The binder covered an extended strand and the neighbouring helical face of its target, a STAS domain-containing protein from Synechococcales. The strand offered backbone hydrogen bonds along both edges, and the helices a patch rich in leucine.

Target sequence: MPDEAVMDRTESTIDLTLNAAGLRLLLGAVSHQLDRWSGGDPVEQNNLQDMKTLLTAALLECNFQDN

Starting binder: SPEAAKRAAVRPMGLILALARAVLESGSGVTEADLGEILTVRRRSPDARPARTLLEALEQADRELAAPDVPEVTTEPAPGDRRLRIRFRMRRRQ

Predicted starting complex, target first:
């Protein structure tokens, strides 16, 4: 219940909570999109790369919790 | 559609939204409840509206992320067995 804690007036947060299956699904989708990347907006490509790095780290962290 | 998927790939949350839509529209029988077993989303912003479905929540989250530059992204353990929270923190342009 502390998740209703005070927010900065100029800040917002979005939380995604995933299990390992969700992380694998999302990582697969991001990787597929990057593999098919055909030279669009470089900000978009950087966002996909950042997401891939994030999801890879999250999946490894989730797997350590399991084993 | 290919055009919707391209626009959604502009932002990381848009990719998640496009993926969720594609799965739900695939004819595989996967429901929003099925997706909800592996993915939940929570938004905390001054203007957050209640969402009734996972897709609606993702659509609203995608809108929130569209305005800022690059979000700050962290990961942390989440309540429940073998769950992780990926937090997108957005600062509005000032």
């Amino acid at each position: 219940m502390p998740d209703e804690a005070v927010m900065d007036r100029t800040e917002s947060t979005i939380d995604l909570t995933l299990n390992a299956a969700g992380l694998r699904l999302l990582l697969g989708a991001v990787s597929h999109q990057l593999d098919r990347w055909s030279g669009g907006d470089p900000v978009e490509q950087n966002n996909l790369q950042d997401m891939k790095t994030l999801l890879t780290a999250a999946l490894l962290e989730c797997n350590f919790q399991d084993n | 559609s290919p055009e919707a998927a391209k626009r959604a790939a502009v932002r990381p949350m848009g990719l998640i939204l496009a993926l969720a839509r594609a799965v739900l529209e695939s004819g595989s029988g996967v429901t929003e409840a099925d997706l909800g077993e592996i993915l939940t989303v929570r938004r905390r912003s001054p203007d957050a509206r209640p969402a009734r479905t996972l897709l609606e929540a993702l659509e609203q989250a995608d809108r929130e992320l569209a305005a800022p530059d690059v979000p700050e992204v962290t990961t942390e353990p989440a309540p429940g067995d073998r769950r992780l929270r990926i937090r997108f923190r957005m600062r509005r342009r000032q």

Nothing here was measured: all structures and binding effects were computational predictions. At the start, the binder's first and third strands flanked the target strand, while its first helix lay against target Leu25, Leu26, Val30 and Met51.

Round 1 tried p.Ala18Glu in the binder's first helix, where the alanine had no steady target contact. Bearing this substitution, the binder was predicted to bind with about the same strength. The glutamate found no steady partner either, which probably explained the indifference despite some new contacts elsewhere. The starting sequence remained the working design.

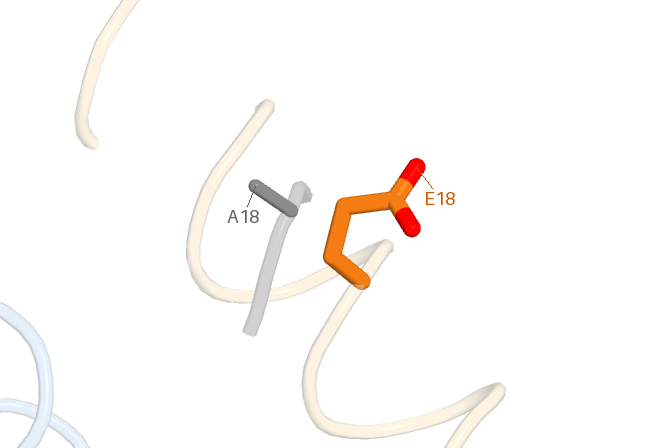
The p.Ala18Glu site, with the old side chain gray and the new one orange; target residues, blue in close-ups, were too distant to draw. Throughout, dashed lines are the polar contacts of just the one model drawn; some don't hold up in repeat predictions, and the text doesn't count them.

Round 2 made p.Arg82Gly, removing a loop arginine that formed a salt bridge with target Asp66. For this variant, predicted affinity held steady, and the edit was not kept. Glycine only grazed the target, around Cys62 and Gln65 among others, suggesting that the bridge had contributed little.

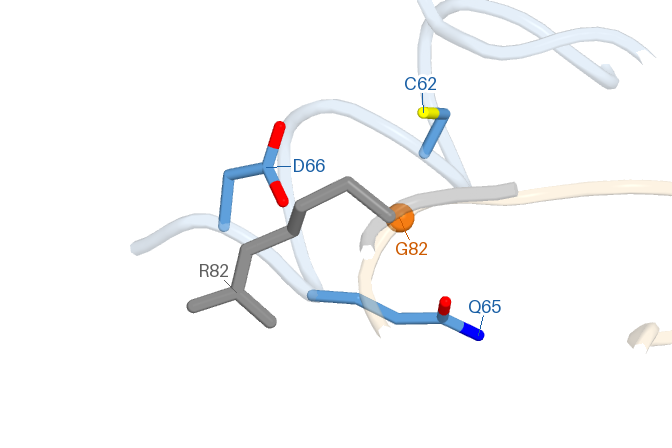
The p.Arg82Gly site with target Cys62, Gln65 and Asp66.

In round 3, p.Arg43Met replaced a first-strand arginine resting against target Ile14. In the calculations it appeared neutral, and arginine stayed. Methionine also lay against Ile14, so that contact probably depended on the side chain's hydrocarbon portion more than on charge.

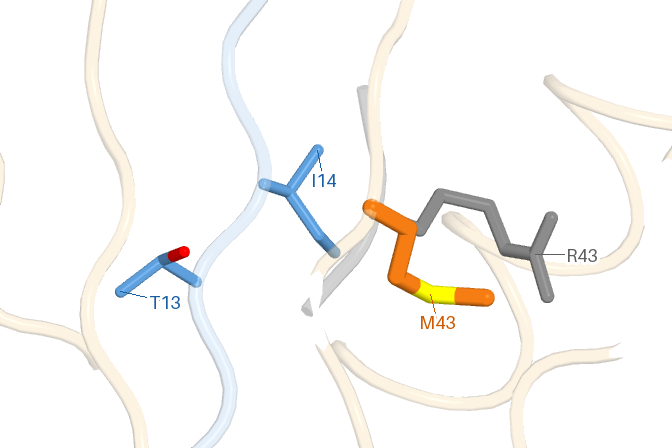
The p.Arg43Met site beside target Thr13 and Ile14.

Round 4 brought p.Gln94Met to the binder's C-terminus, which had no lasting target contact. Once it was introduced, the modelled binder became neither tighter nor weaker. Methionine was equally unengaged, apparently with nothing to bury itself against, and was set aside.

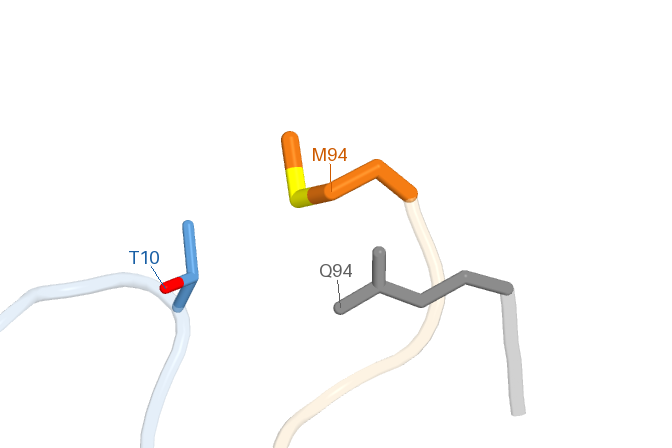
The p.Gln94Met site near target Thr10, with the old binder laid onto the new pose.

Round 5 tested p.Pro77Ile in the second strand, where proline just brushed target Gln65. The edit was a predicted gain for binding and entered the working design. Isoleucine packed against target Glu61; elsewhere binder Pro46 met target Arg9, and binder Arg82 lost its packing with target Asp66. A β-branched residue generally suits a strand better than proline, so both backbone preference and packing may have helped.

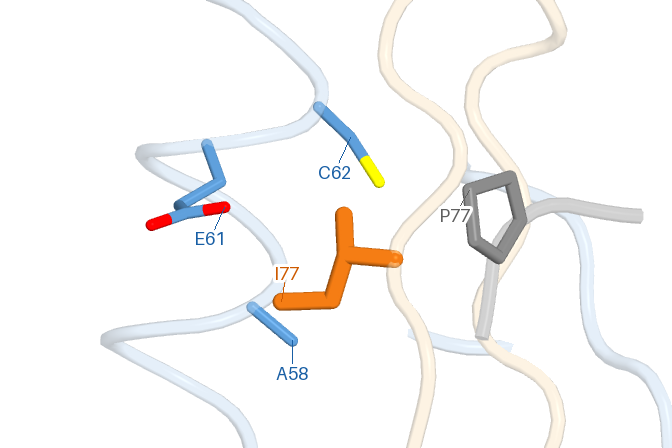
The p.Pro77Ile site with target Ala58, Glu61 and Cys62, the old binder superposed on the new pose.

Round 6 made p.Arg42Tyr in the first strand, where the arginine's backbone was hydrogen-bonded to that of target Asp15. With tyrosine, the binder was predicted to bind far less strongly, and the edit was dropped. The complex could not be modelled reliably. Losing a positive charge near that aspartate, or crowding the paired strands with a ring, could have been responsible.

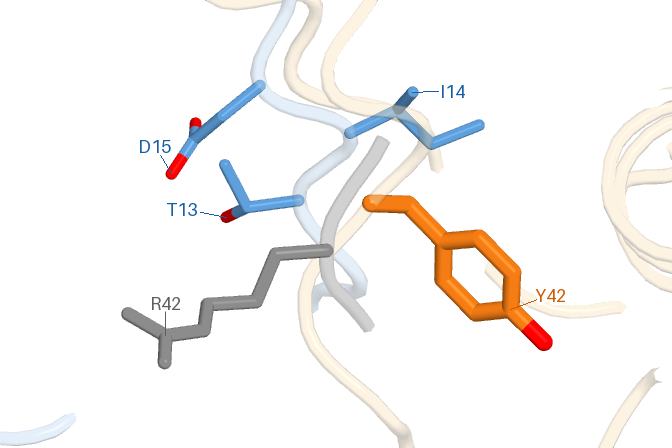
The p.Arg42Tyr site with target Thr13, Ile14 and Asp15.

Round 7 combined p.Ile77Ala and p.Phe88Glu. Binder Ile77 had touched target Glu61, while Phe88, in the third strand, paired its backbone with target Ile14 and packed against Ile14 and Leu16. Computed affinity declined sharply, and neither edit was kept. No dependable placement emerged. A carboxylate against those hydrophobic residues seemed costly, but alanine may also have given up packing, and the effects could not be separated.

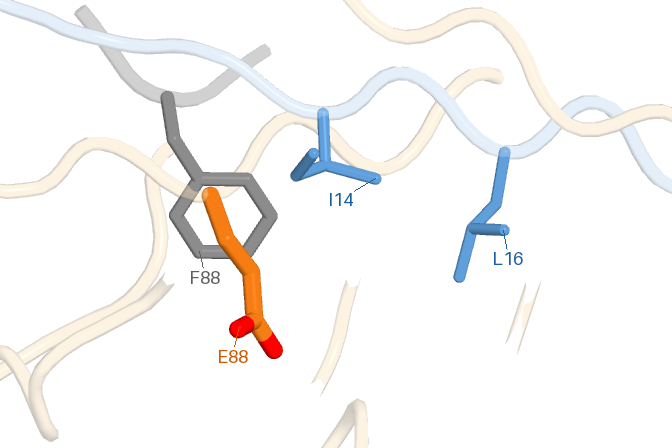
The p.Phe88Glu site with target Ile14 and Leu16.

In round 8, p.Leu15Ile altered a first-helix leucine lying against target Leu48 and Met51. It appeared to leave predicted binding unchanged and was not adopted. Isoleucine kept Met51 and touched target Leu26 in place of Leu48, plausibly an even exchange of hydrophobic contacts.

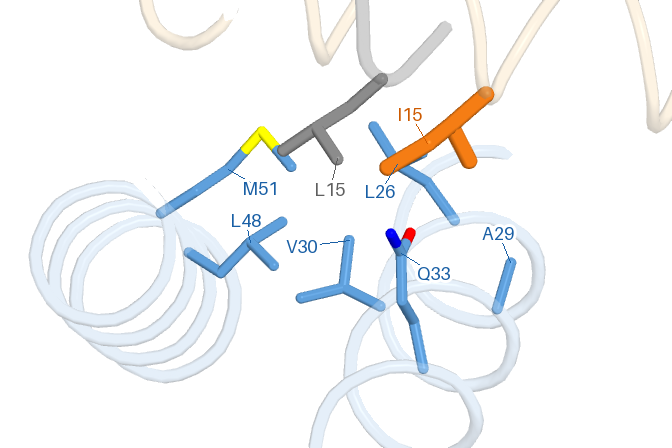
The p.Leu15Ile site among target Leu26, Val30, Leu48 and Met51.

Round 9 reversed a charge with p.Glu64Lys, at a third-helix position touching target Ile14. With lysine in place, the binder was predicted to be neither tighter nor weaker, so glutamate stayed. Lysine only skimmed target Ser12, while binder Ile77 picked up target Leu54. Neither residue at position 64 formed a salt bridge with the target, which may explain why the sign mattered little.

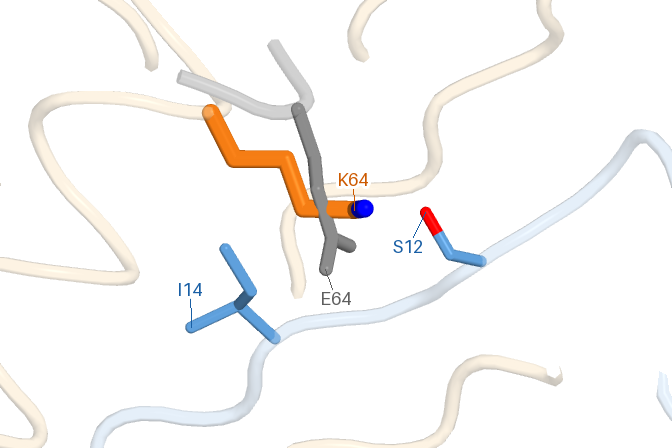
The p.Glu64Lys site with target Ser12 and Ile14.

Round 10 tried p.Met13Tyr, where the first-helix methionine leaned on target Leu16. The edit was binding-neutral in the prediction and was left behind. Tyrosine touched the same leucine, suggesting that either large side chain could cover it. Meanwhile the salt bridge to target Glu11 passed from binder Arg89 to Arg91.

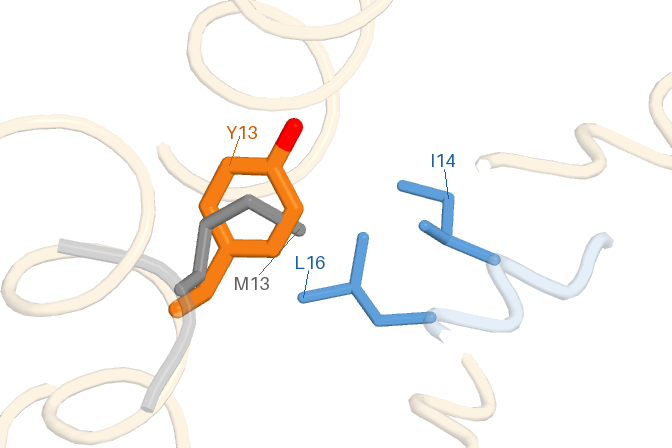
The p.Met13Tyr site beside target Ile14 and Leu16.

Round 11 paired p.Ala18Glu with p.Arg85Lys. The alanine still lacked a steady partner, and the third-strand arginine lay against target Asp15. Bearing both substitutions, the binder was predicted to bind far more strongly, and it became the working design. Binder Glu18 made no steady contact, and Lys85 only grazed target Leu16 and Thr17. Elsewhere, binder Val23 and Val30 reached target Leu25, and binder Leu19 traded target Leu26 for target Val30. That repacking may have helped, but the edited residues' own contacts did not explain the gain. Since p.Ala18Glu alone had been neutral in an earlier background, the lysine or the combination might have been responsible.

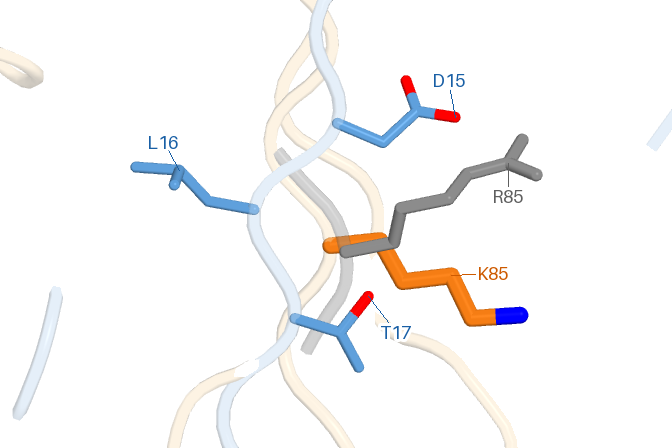
The p.Arg85Lys site with target Asp15, Leu16 and Thr17.

Round 12 made p.Arg11His in the first helix, where arginine formed a salt bridge with target Glu44 and touched Asn47. For this variant, modelled affinity stayed about level, and arginine was retained. Histidine kept only the Asn47 contact. The bridge may have been dispensable, or offset by a new one between binder Asp47 and target Arg9.

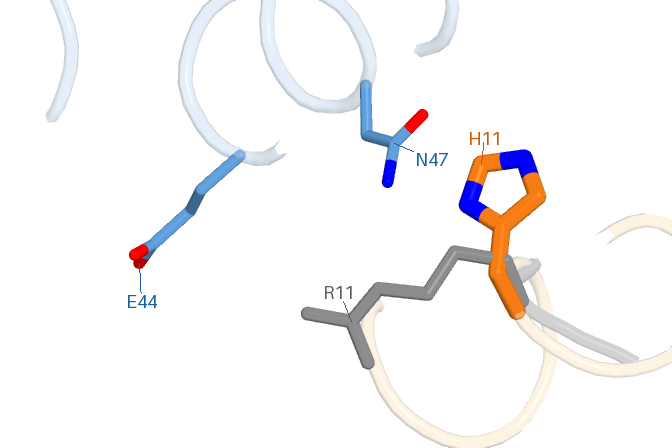
The p.Arg11His site with target Glu44 and Asn47.

In round 13, p.Arg44Asn replaced a first-strand arginine that formed salt bridges with target Glu4 and Asp15 and paired its backbone with Thr13. In the calculations it appeared to compromise binding severely, and it was discarded. Asparagine preserved the backbone bond and added a hydrogen bond to target Thr13, but the bridges vanished, as did some helix packing elsewhere. A short, neutral side chain probably served this acidic patch poorly.

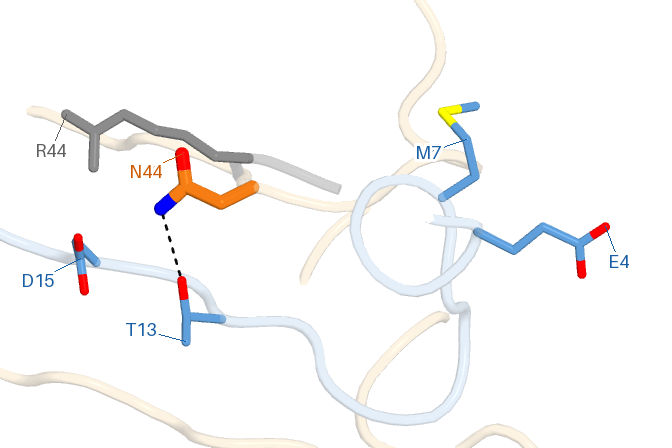
The p.Arg44Asn site with target Glu4, Met7, Thr13 and Asp15.

Round 14 tested p.Arg91Lys, at a third-strand arginine salt-bridged to target Glu11. Once it was introduced, the design became a much weaker binder in the prediction, so arginine stayed. Lysine merely brushed target Thr10, and more distant contacts disappeared too, including binder Ile16 with target Met51. Charge alone seemed insufficient; the reach and hydrogen-bonding geometry of the guanidinium group may have mattered.

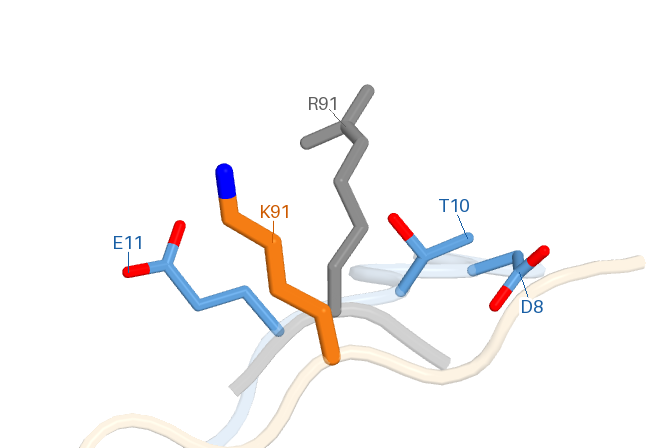
The p.Arg91Lys site with target Asp8, Thr10 and Glu11.

Round 15 introduced p.Arg87Pro in the middle of the third strand, where arginine packed against target Asp15 and formed a salt bridge with it. The edit was a large predicted loss for binding and was rejected. The binder could not be placed with confidence. Besides removing the charge, proline lacks an amide hydrogen and probably distorted a strand paired directly with the target.

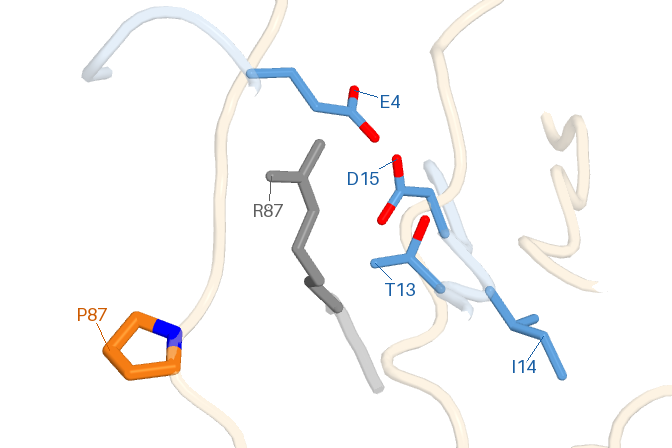
The p.Arg87Pro variant laid onto the earlier design's pose, with target Glu4, Thr13, Ile14 and Asp15.

Round 16 made p.Thr40Gln, where the first-strand threonine paired its backbone with target Thr17. Carrying glutamine, the binder was expected to bind far less strongly, and the edit went no further. The backbone bond survived, while first-helix contacts shifted, with losses at target Asn47. Local contacts did not explain the drop, although threonine's β-branching may have steadied the strand.

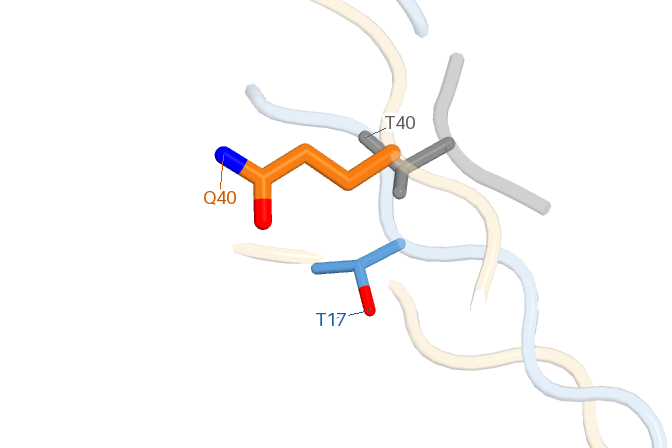
The p.Thr40Gln site opposite target Thr17.

In round 17, p.Ile38Ala shortened a second-helix residue that shared a backbone hydrogen bond with target Asn19 and packed against Asn19, Ala21, Gly22 and Leu25. For this variant, predicted affinity improved, and the edit joined the working design. Alanine kept the backbone bond and packed only against target Ala21, while binder Arg44 lost its bridge to target Glu4. The reduced contacts did not account for the gain; perhaps a smaller side chain fitted more easily where the target's strand turned into helix.

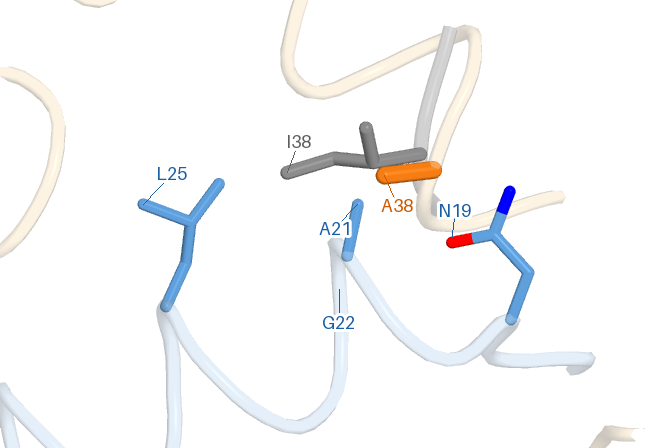
The p.Ile38Ala site with target Asn19, Ala21, Gly22 and Leu25.

Round 18 combined p.Leu39His and p.Arg87Lys. The first-strand leucine had rested on target Leu18, and the arginine had formed a salt bridge with target Asp15. Together the edits appeared to compromise predicted binding badly, and both were dropped. There was no trustworthy arrangement to inspect. Polar histidine may have disrupted hydrophobic packing, or lysine may have weakened the bridge, but neither was tested alone.

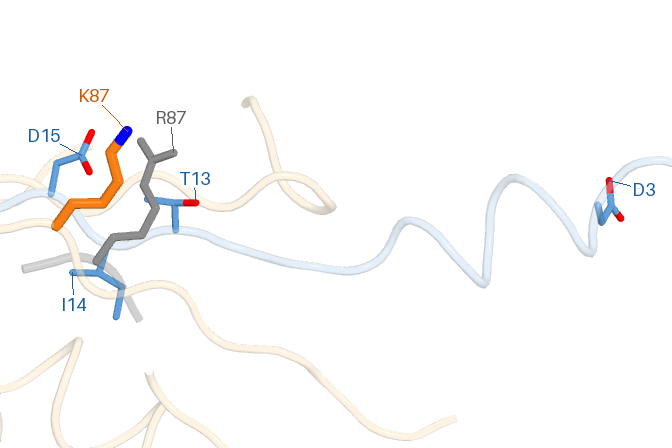
The p.Arg87Lys site with target Asp3, Thr13, Ile14 and Asp15.

The best design overall was the working design from round 17, carrying p.Ala18Glu, p.Ile38Ala, p.Pro77Ile and p.Arg85Lys. Its predicted binding was far better than the start's, and its interface was modelled confidently. In that model, binder Lys85 formed a salt bridge with target Asp15, and binder Ile77 lay on target Leu54. Binder Glu18 hydrogen-bonded to target Gln33, though it sat near the like charge of target Glu44.

Final binder: SPEAAKRAAVRPMGLILELARAVLESGSGVTEADLGEALTVRRRSPDARPARTLLEALEQADRELAAPDVPEVTTEIAPGDRRLKIRFRMRRRQ

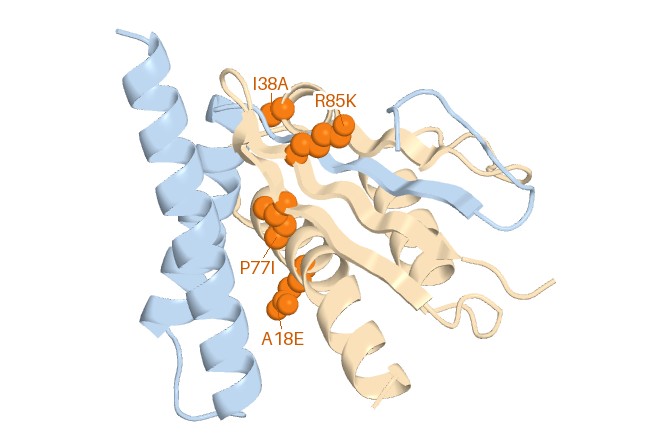
The whole final complex, with the target pale blue, the binder pale orange and side chains that differ from the start as orange spheres.

Taken together, the predictions favored a binder that paired with both edges of the target strand, through the backbones of binder residues 38, 40, 42 and 44 on one side and 84, 86, 88, 90 and 92 on the other. Hydrophobic side chains completed the grip: binder Leu39 and Phe88 covered target Leu18, Ile14 and Leu16, while binder Leu15, Ile16, Leu19, Val23 and Leu84 met the target helices. On the binder, the preferred choices were small alanine at 38, β-branched residues at 40 and 77, Glu18 together with Lys85, and arginines at 42, 44, 87 and 91, along the stretch of target bearing Glu11 and Asp15.

Binder positions 11, 13, 15, 43, 64, 82 and 94 tolerated the replacement tried at each. The predictions argued against proline within the paired strands, glutamine at 40 and giving up those arginines, even for lysine at 91. Less certainly, because the evidence came from paired edits, they also favored keeping polar side chains out of positions 39 and 88.